# Reading a Nanobody's Interface with MoaE

Target, molybdenum cofactor biosynthesis protein MoaE: MDRIGLTGVQDTPLDTAAIADSIRNDAAGALVVFEGIVRNHDAGRGVTGIEYSCHPSAAEVVADVAAEVAERHPECRVAVVHRVGELAIGELAMVAVVASPHRSASFAAISDVVDTIKDKLPVWKRQLFTDGTDEWVGSA

Starting nanobody (VHH), 116 residues: QLQLVESGGGLVQAGGSLRLSCTASGSLYRIGWFRQGPGKEREFVAYIILKSGGIYYADSVKGRFTISRDNAKNTLYLQMNSLKSEDTAVYYCAAVGYSEDGRFVWGKGTRVTVSS

The two are predicted to dock like this:
Amino acid sequence: MDRIGLTGVQDTPLDTAAIADSIRNDAAGALVVFEGIVRNHDAGRGVTGIEYSCHPSAAEVVADVAAEVAERHPECRVAVVHRVGELAIGELAMVAVVASPHRSASFAAISDVVDTIKDKLPVWKRQLFTDGTDEWVGSA
Amino acid sequence: QLQLVESGGGLVQAGGSLRLSCTASGSLYRIGWFRQGPGKEREFVAYIILKSGGIYYADSVKGRFTISRDNAKNTLYLQMNSLKSEDTAVYYCAAVGYSEDGRFVWGKGTRVTVSS
């Protein structure tokens, strides 16, 4: 499908500009970016990092979500990439980008892609604490 | 609010079978099984994403373990066949509910010991 930009899963830092550029075009009057960013908090405990893990099919699931959202939003181009591996606080866990002629269509589609990723993507994360313990989180 | 109760662990000989159950009280987004072997980190075993119906297995158990759910009883099952000594672990039911931070709610765990 020619309305799909970059999709997949990678273990290197996400490049929002590159992902956005994969769908930027002269007909797009509205480009919307969603960045899922690693937060530093668990009350009362210091966090040193987060490890994202995924099922091996996750890249295929991301591509399928992008295609589904593009079908539901025929004016929109869609890109979405999820990060795995060890992430520092402030790093990007996911980037989703939508481009279309009009802002209302772009806002609807970006909400749809983020919600659909949360509904379908087989990922989980492990928070690492300064005392050497960990805690598991089952959502993005 | 969300609570998970596992059962079905025990001692079994290598090559044998065991069925674990996990009964949930409350609404779920995701539910599955993790395990922690002696001296090892907790690892993923099998998982269901309820909204999509997606079912996922760790490579180490694929073809030997089957995850299933009885919606009427709000119960998750793990059928474990062709058990190996490497499957010895405490098995934890884990779920994500409508909690504000998306943390796993864990059961207390059920011990599975596979003897040779």
């Amino acid at each position: 499908m020619d309305r799909i930009g970059l999709t997949g899963v990678q273990d290197t830092p996400l490049d929002t500009a590159a992902i956005a550029d994969s769908i930027r075009n002269d007909a797009a009057g509205a480009l919307v970016v969603f960045e899922g960013i690693v937060r530093n908090h668990d009350a009362g405990r210091g966090v040193t990092g987060i490890e994202y893990s995924c099922h091996p099919s996750a890249a295929e699931v991301v591509a399928d979500v992008a295609a589904e959202v593009a079908e539901r939003h025929p004016e929109c181009r869609v890109a979405v990439v999820h990060r795995v591996g060890e992430l520092a606080i402030g790093e990007l866990a996911m980037v989703a980008v939508v481009a279309s002629p009009h802002r209302s269509a772009s806002f609807a589609a970006i909400s749809d892609v983020v919600d659909t990723i949360k509904d379908k993507l087989p990922v989980w994360k492990r928070q690492l604490f300064t005392d050497g313990t960990d805690e598991w989180v089952g959502s993005a | 609010q969300l609570q998970l109760v596992e059962s079905g662990g025990g001692l079994v000989q290598a090559g044998g079978s065991l069925r674990l159950s996990c009964t949930a009280s409350g609404s779920l987004y995701r539910i599955g099984w993790f395990r922690q072997g002696p001296g090892k980190e907790r690892e993923f075993v099998a998982y269901i994403i309820l909204k999509s119906g997606g079912i996922y297995y760790a490579d180490s158990v694929k073809g030997r373990f089957t995850i299933s759910r009885d919606n009427a009883k709000n119960t998750l099952y793990l059928q474990m066949n062709s058990l190996k000594s490497e499957d010895t672990a405490v098995y934890y039911c884990a779920a994500v509910g409508y909690s504000e931070d998306g943390r796993f709610v864990w059961g207390k765990g059920t011990r599975v010991t596979v003897s040779s």

The site on MoaE runs from charged helical residues K118, D119 and K120, through loop residue P122, to strands bearing W124, W136 and G138, with H55 nearby. All structures and changes in binding here come from computation rather than measurement. Edits are always to the binder, and numbering is sequential along each chain, with no antibody scheme.

## 1. Position 30

Problem: Binder R30 hydrogen-bonds to the backbone of target K118, L121 and V123. Does R to S at position 30 leave MoaE more firmly bound in the prediction?

Solution: No, less firmly, so R30 stays. The mutant has no reliable modelled placement. Serine is probably too short for the bonds this starting design uses.

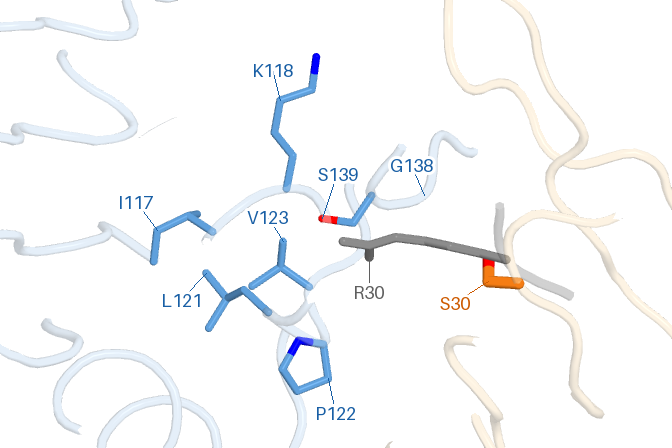
R (gray) to S (orange) at position 30, with target K118, L121 and V123 in blue. Here and below, any dashes link polar atoms that lie close in one sampled model; the discussion ignores those that don't recur across predictions.

## 2. Position 49

Problem: Binder I49 rests against target K120 and P122. Can I to F at position 49 be regarded as beneficial for predicted binding?

Solution: No, it is detrimental and is dropped. The new contacts are uncertain, but the ring may fit poorly as the binder currently sits.

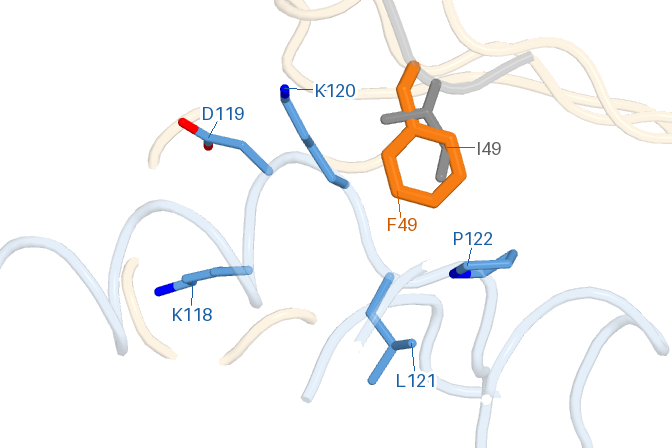
I to F at position 49, with target K120 and P122.

## 3. Position 102

Problem: Binder G102 shares a backbone hydrogen bond with target G138. Is G to Q at position 102 predicted to be better, worse or the same?

Solution: About the same, so glycine stays. Glutamine keeps that bond and adds one to target S139, while binder V96 loses touch with target G138. Gain and loss may cancel.

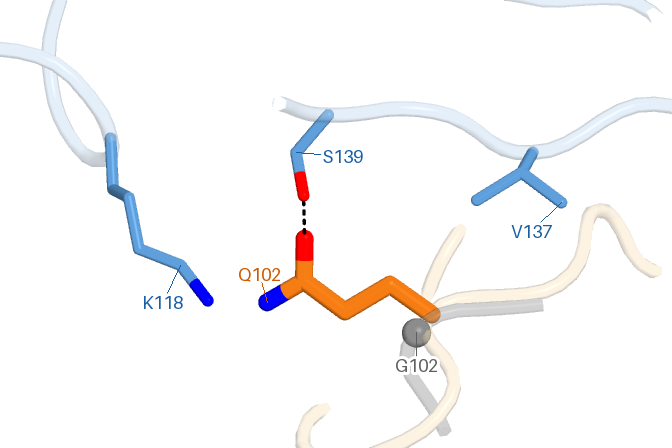
G to Q at position 102, with target V137 and S139.

## 4. Position 49

Problem: Consider I to V at position 49, where isoleucine meets target K120 and P122. Is this mutant predicted to bind more strongly?

Solution: No, it appears weaker and is set aside. No dependable arrangement emerges. Valine, one carbon smaller, plausibly covers less of the target's proline and lysine.

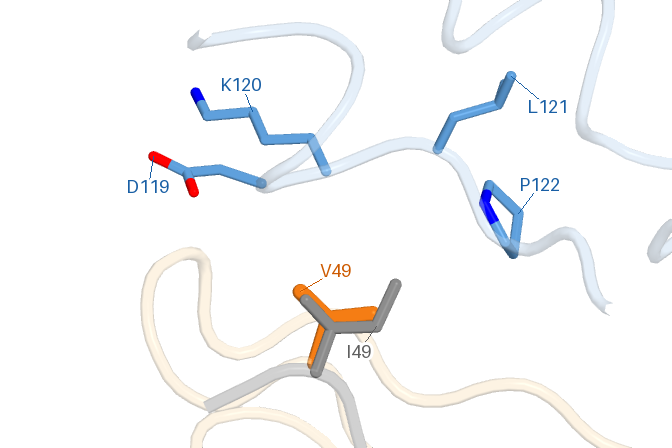
I to V at position 49, with target K120 and P122.

## 5. Position 30

Problem: R to W at position 30 replaces the arginine bonded to the target backbone. Would you expect a firmer modelled hold than the best design so far has?

Solution: The predicted hold is less firm, and R30 remains. Tryptophan's contacts are unresolved; its single donor group probably cannot reproduce arginine's bonding.

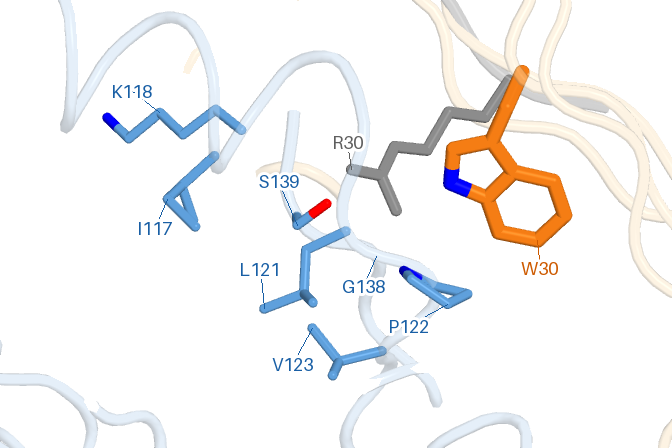
R to W at position 30, with target K118, L121 and V123.

## 6. Position 96

Problem: Binder V96 lies against target G138. Does V to L at position 96 benefit predicted engagement?

Solution: No, it is detrimental, so valine stays. The mutant cannot be placed with confidence. Leucine may be too long for a position so near the target backbone.

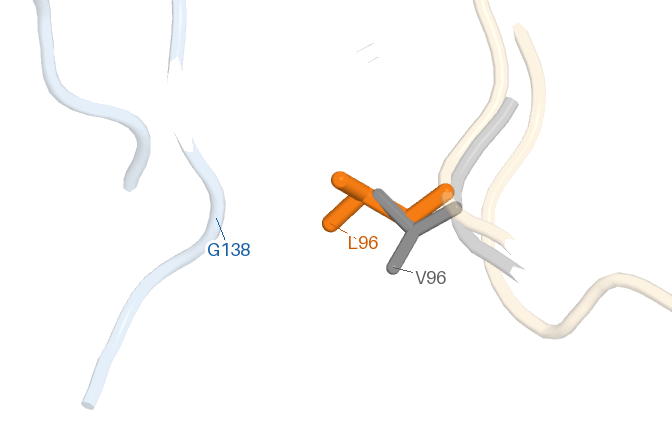
V to L at position 96, with target G138.

## 7. Position 103

Problem: Binder R103 forms salt bridges with target D42 and E135. Is predicted binding better, worse or the same after R to E at position 103?

Solution: About the same, and arginine is retained. Glutamate touches and hydrogen-bonds to target H41. Binder S52 gains a bond to the target's D119 backbone, while binder F104 loses its backbone bond to target W136. The new contacts may offset the lost ones.

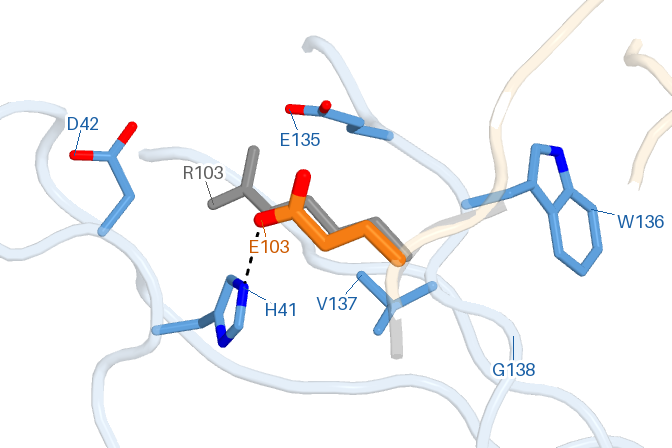
R to E at position 103, with target H41, D42 and E135.

## 8. Position 30

Problem: Binder R30 still reaches the backbone of target K118, L121 and V123. Is R to M at position 30 predicted to strengthen binding?

Solution: No, binding appears weaker, and the edit is dropped. No trustworthy placement results. Methionine is long but cannot donate those hydrogen bonds, suggesting that length alone is insufficient.

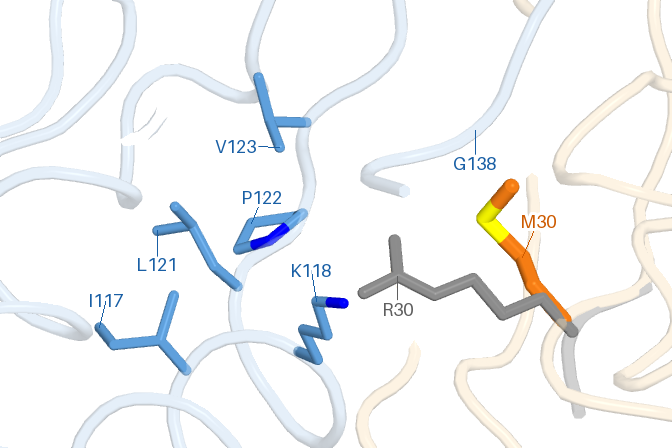
R to M at position 30, with target K118, L121 and V123.

## 9. Position 29

Problem: Binder Y29 has no consistent contact with MoaE. Does Y to R at position 29 give a firmer predicted hold?

Solution: Yes, firmer, and this becomes the best design so far. R29 forms a salt bridge with target D119. A long, positive side chain seems to put an idle position to use against the helix's acidic surface.

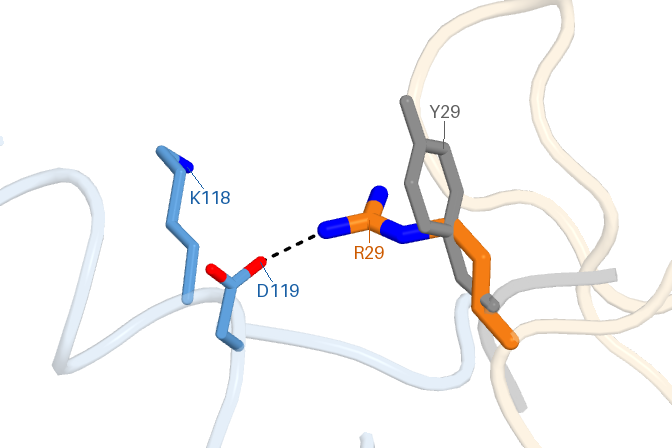
Y to R at position 29, with target K118 and D119.

## 10. Position 56

Problem: Binder Y56 sits against target H55 and P122. Can Y to L at position 56 be counted a predicted benefit?

Solution: No, it is highly detrimental, so tyrosine stays. The mutant's placement is uncertain. Histidine and proline both pair well with a flat aromatic face, which may explain why leucine substitutes poorly.

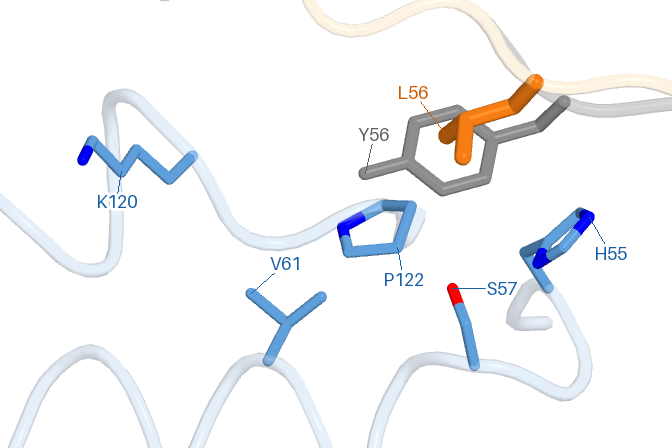
Y to L at position 56, with target H55 and P122.

## 11. Position 47

Problem: Binder Y47 now hydrogen-bonds to the backbone of target G138. Is Y to S at position 47 computed to be better, worse or the same?

Solution: Far worse, and Y47 is kept. No reliable complex emerges. Serine retains a hydroxyl but probably lacks both the reach and the surface that the ring supplies.

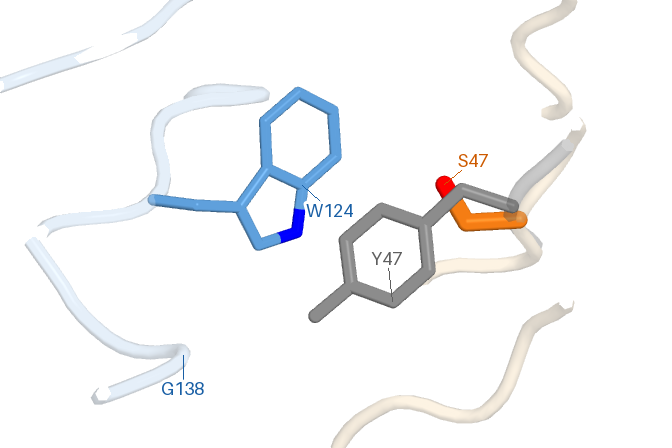
Y to S at position 47, with target W124 and G138.

## 12. Position 49

Problem: With binder R29 in place, I49 still contacts target K120 and P122. Is I to F at position 49 predicted to strengthen binding?

Solution: Yes, binding appears stronger, and F49 is carried forward. The ring spans target D119, K120, L121 and P122. Binder R30 trades its bonds to the target's L121 and G138 backbones, and its packing against target S139, for a hydrogen bond to S139. Binder R42 gains a backbone bond to target W136, though binder E41 nears the like-charged target D134. Only R29 distinguishes this from mutant 2, so it may seat the binder in a way that suits the ring.

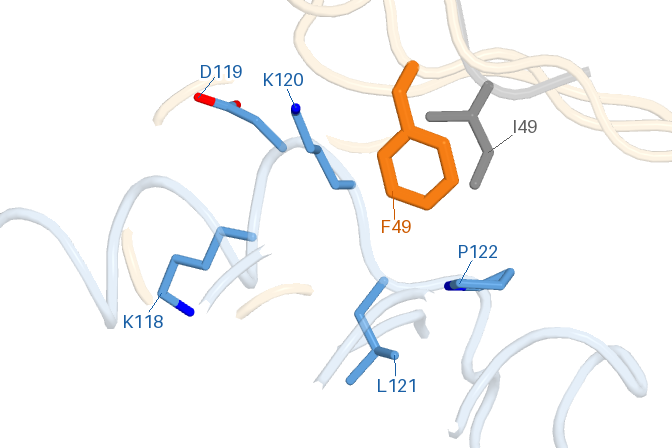
I to F at position 49, with target D119, K120, L121 and P122.

## 13. Position 29

Problem: Binder R29 leans on target K118 and pairs with target D119. Does R to I at position 29 leave MoaE more firmly held in the model?

Solution: No, less firmly, so arginine stays. Isoleucine makes no lasting target contact, probably because it lacks both reach and charge.

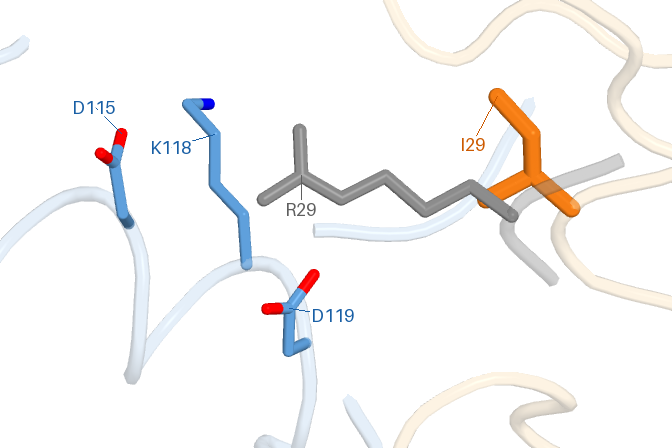
R to I at position 29, with target D115, K118 and D119.

## 14. Position 30

Problem: Binder R30 now hydrogen-bonds to target S139 and the backbone of target K118. Is R to F at position 30 beneficial for predicted engagement?

Solution: No, it is strongly detrimental and is discarded. F30 meets target G138. Binder Y47, Y57 and G102 gain contacts with target P122, H55 and G138 respectively, and binder E41 leaves target D134. However, binder R29 loses its salt bridge and binder R42 its backbone bond. The rigid ring may shift the interface at their expense.

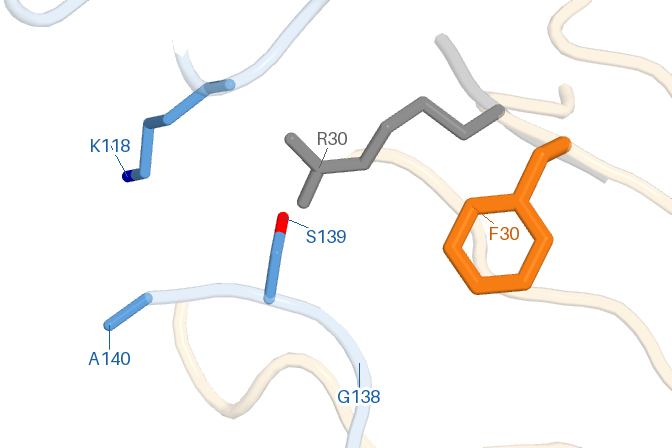
R to F at position 30, with target K118, G138 and S139.

## 15. Position 100

Problem: Binder E100 only grazes target K118. Is modelled binding better, worse or the same with E to I at position 100?

Solution: About the same, so glutamate remains. Isoleucine also just brushes that lysine, suggesting that neither side chain contributes much.

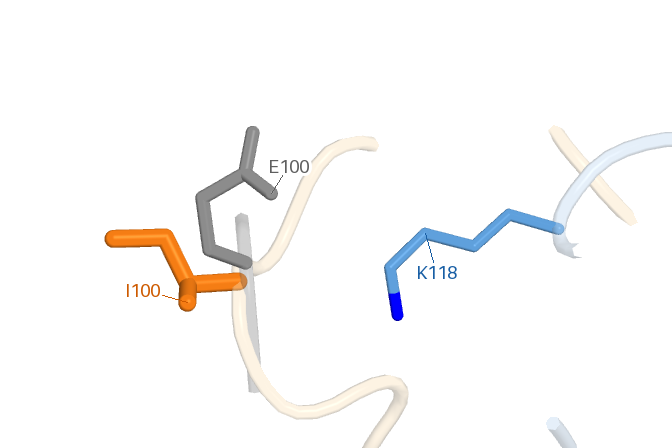
E to I at position 100, with target K118.

## 16. Position 30

Problem: Alongside binder R29 and F49, R30 bonds to target S139 and the target's K118 backbone. Is R to S at position 30 predicted to strengthen binding?

Solution: Yes, binding appears far stronger, and S30 is kept. Serine scarcely reaches target S139, but binder F49 and Y56 now meet target W124, and binder R103 meets target V137. Binder Y47 loses its contacts with target S139, and binder S52 its bond to the target's D119 backbone. Unlike in mutant 1, R29 and F49 engage the helix, so removing arginine's bulk may let neighbouring residues settle closer.

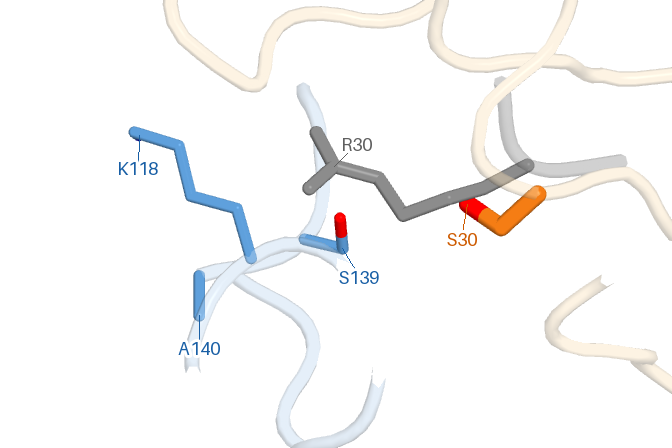
R to S at position 30, with target K118, S139 and A140.

## What MoaE wants from a binder

The best design overall combines Y to R at position 29, R to S at position 30 and I to F at position 49. It is predicted to bind far better than the start, with a confidently modelled interface.

Final sequence: QLQLVESGGGLVQAGGSLRLSCTASGSLRSIGWFRQGPGKEREFVAYIFLKSGGIYYADSVKGRFTISRDNAKNTLYLQMNSLKSEDTAVYYCAAVGYSEDGRFVWGKGTRVTVSS

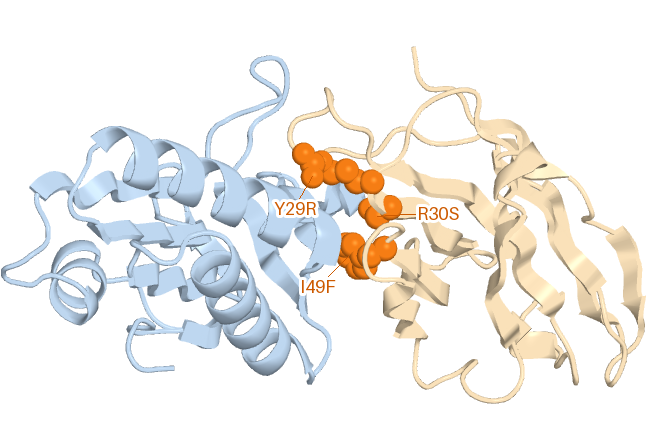
The final complex, with MoaE pale blue, the binder pale orange and the changed side chains as orange spheres.

The predictions favor a long, positive side chain at binder position 29, where arginine ends up pairing with target D115 and D119. They also favor aromatic rings at binder positions 47, 49 and 56, together covering target H55, P122 and W124. Binder F34, F44, F104 and W106 extend that cover across target W124 and W136, though no mutant tests them.

Context matters: F49 is favored only with R29 present, and a small serine at 30 helps alongside both but hurts in the starting design. The edits tried at binder positions 100, 102 and 103 make little difference. The predictions argue against tryptophan, methionine or phenylalanine at 30, valine at 49, leucine at 96, and giving up either the charge at 29 or the tyrosines at 47 and 56.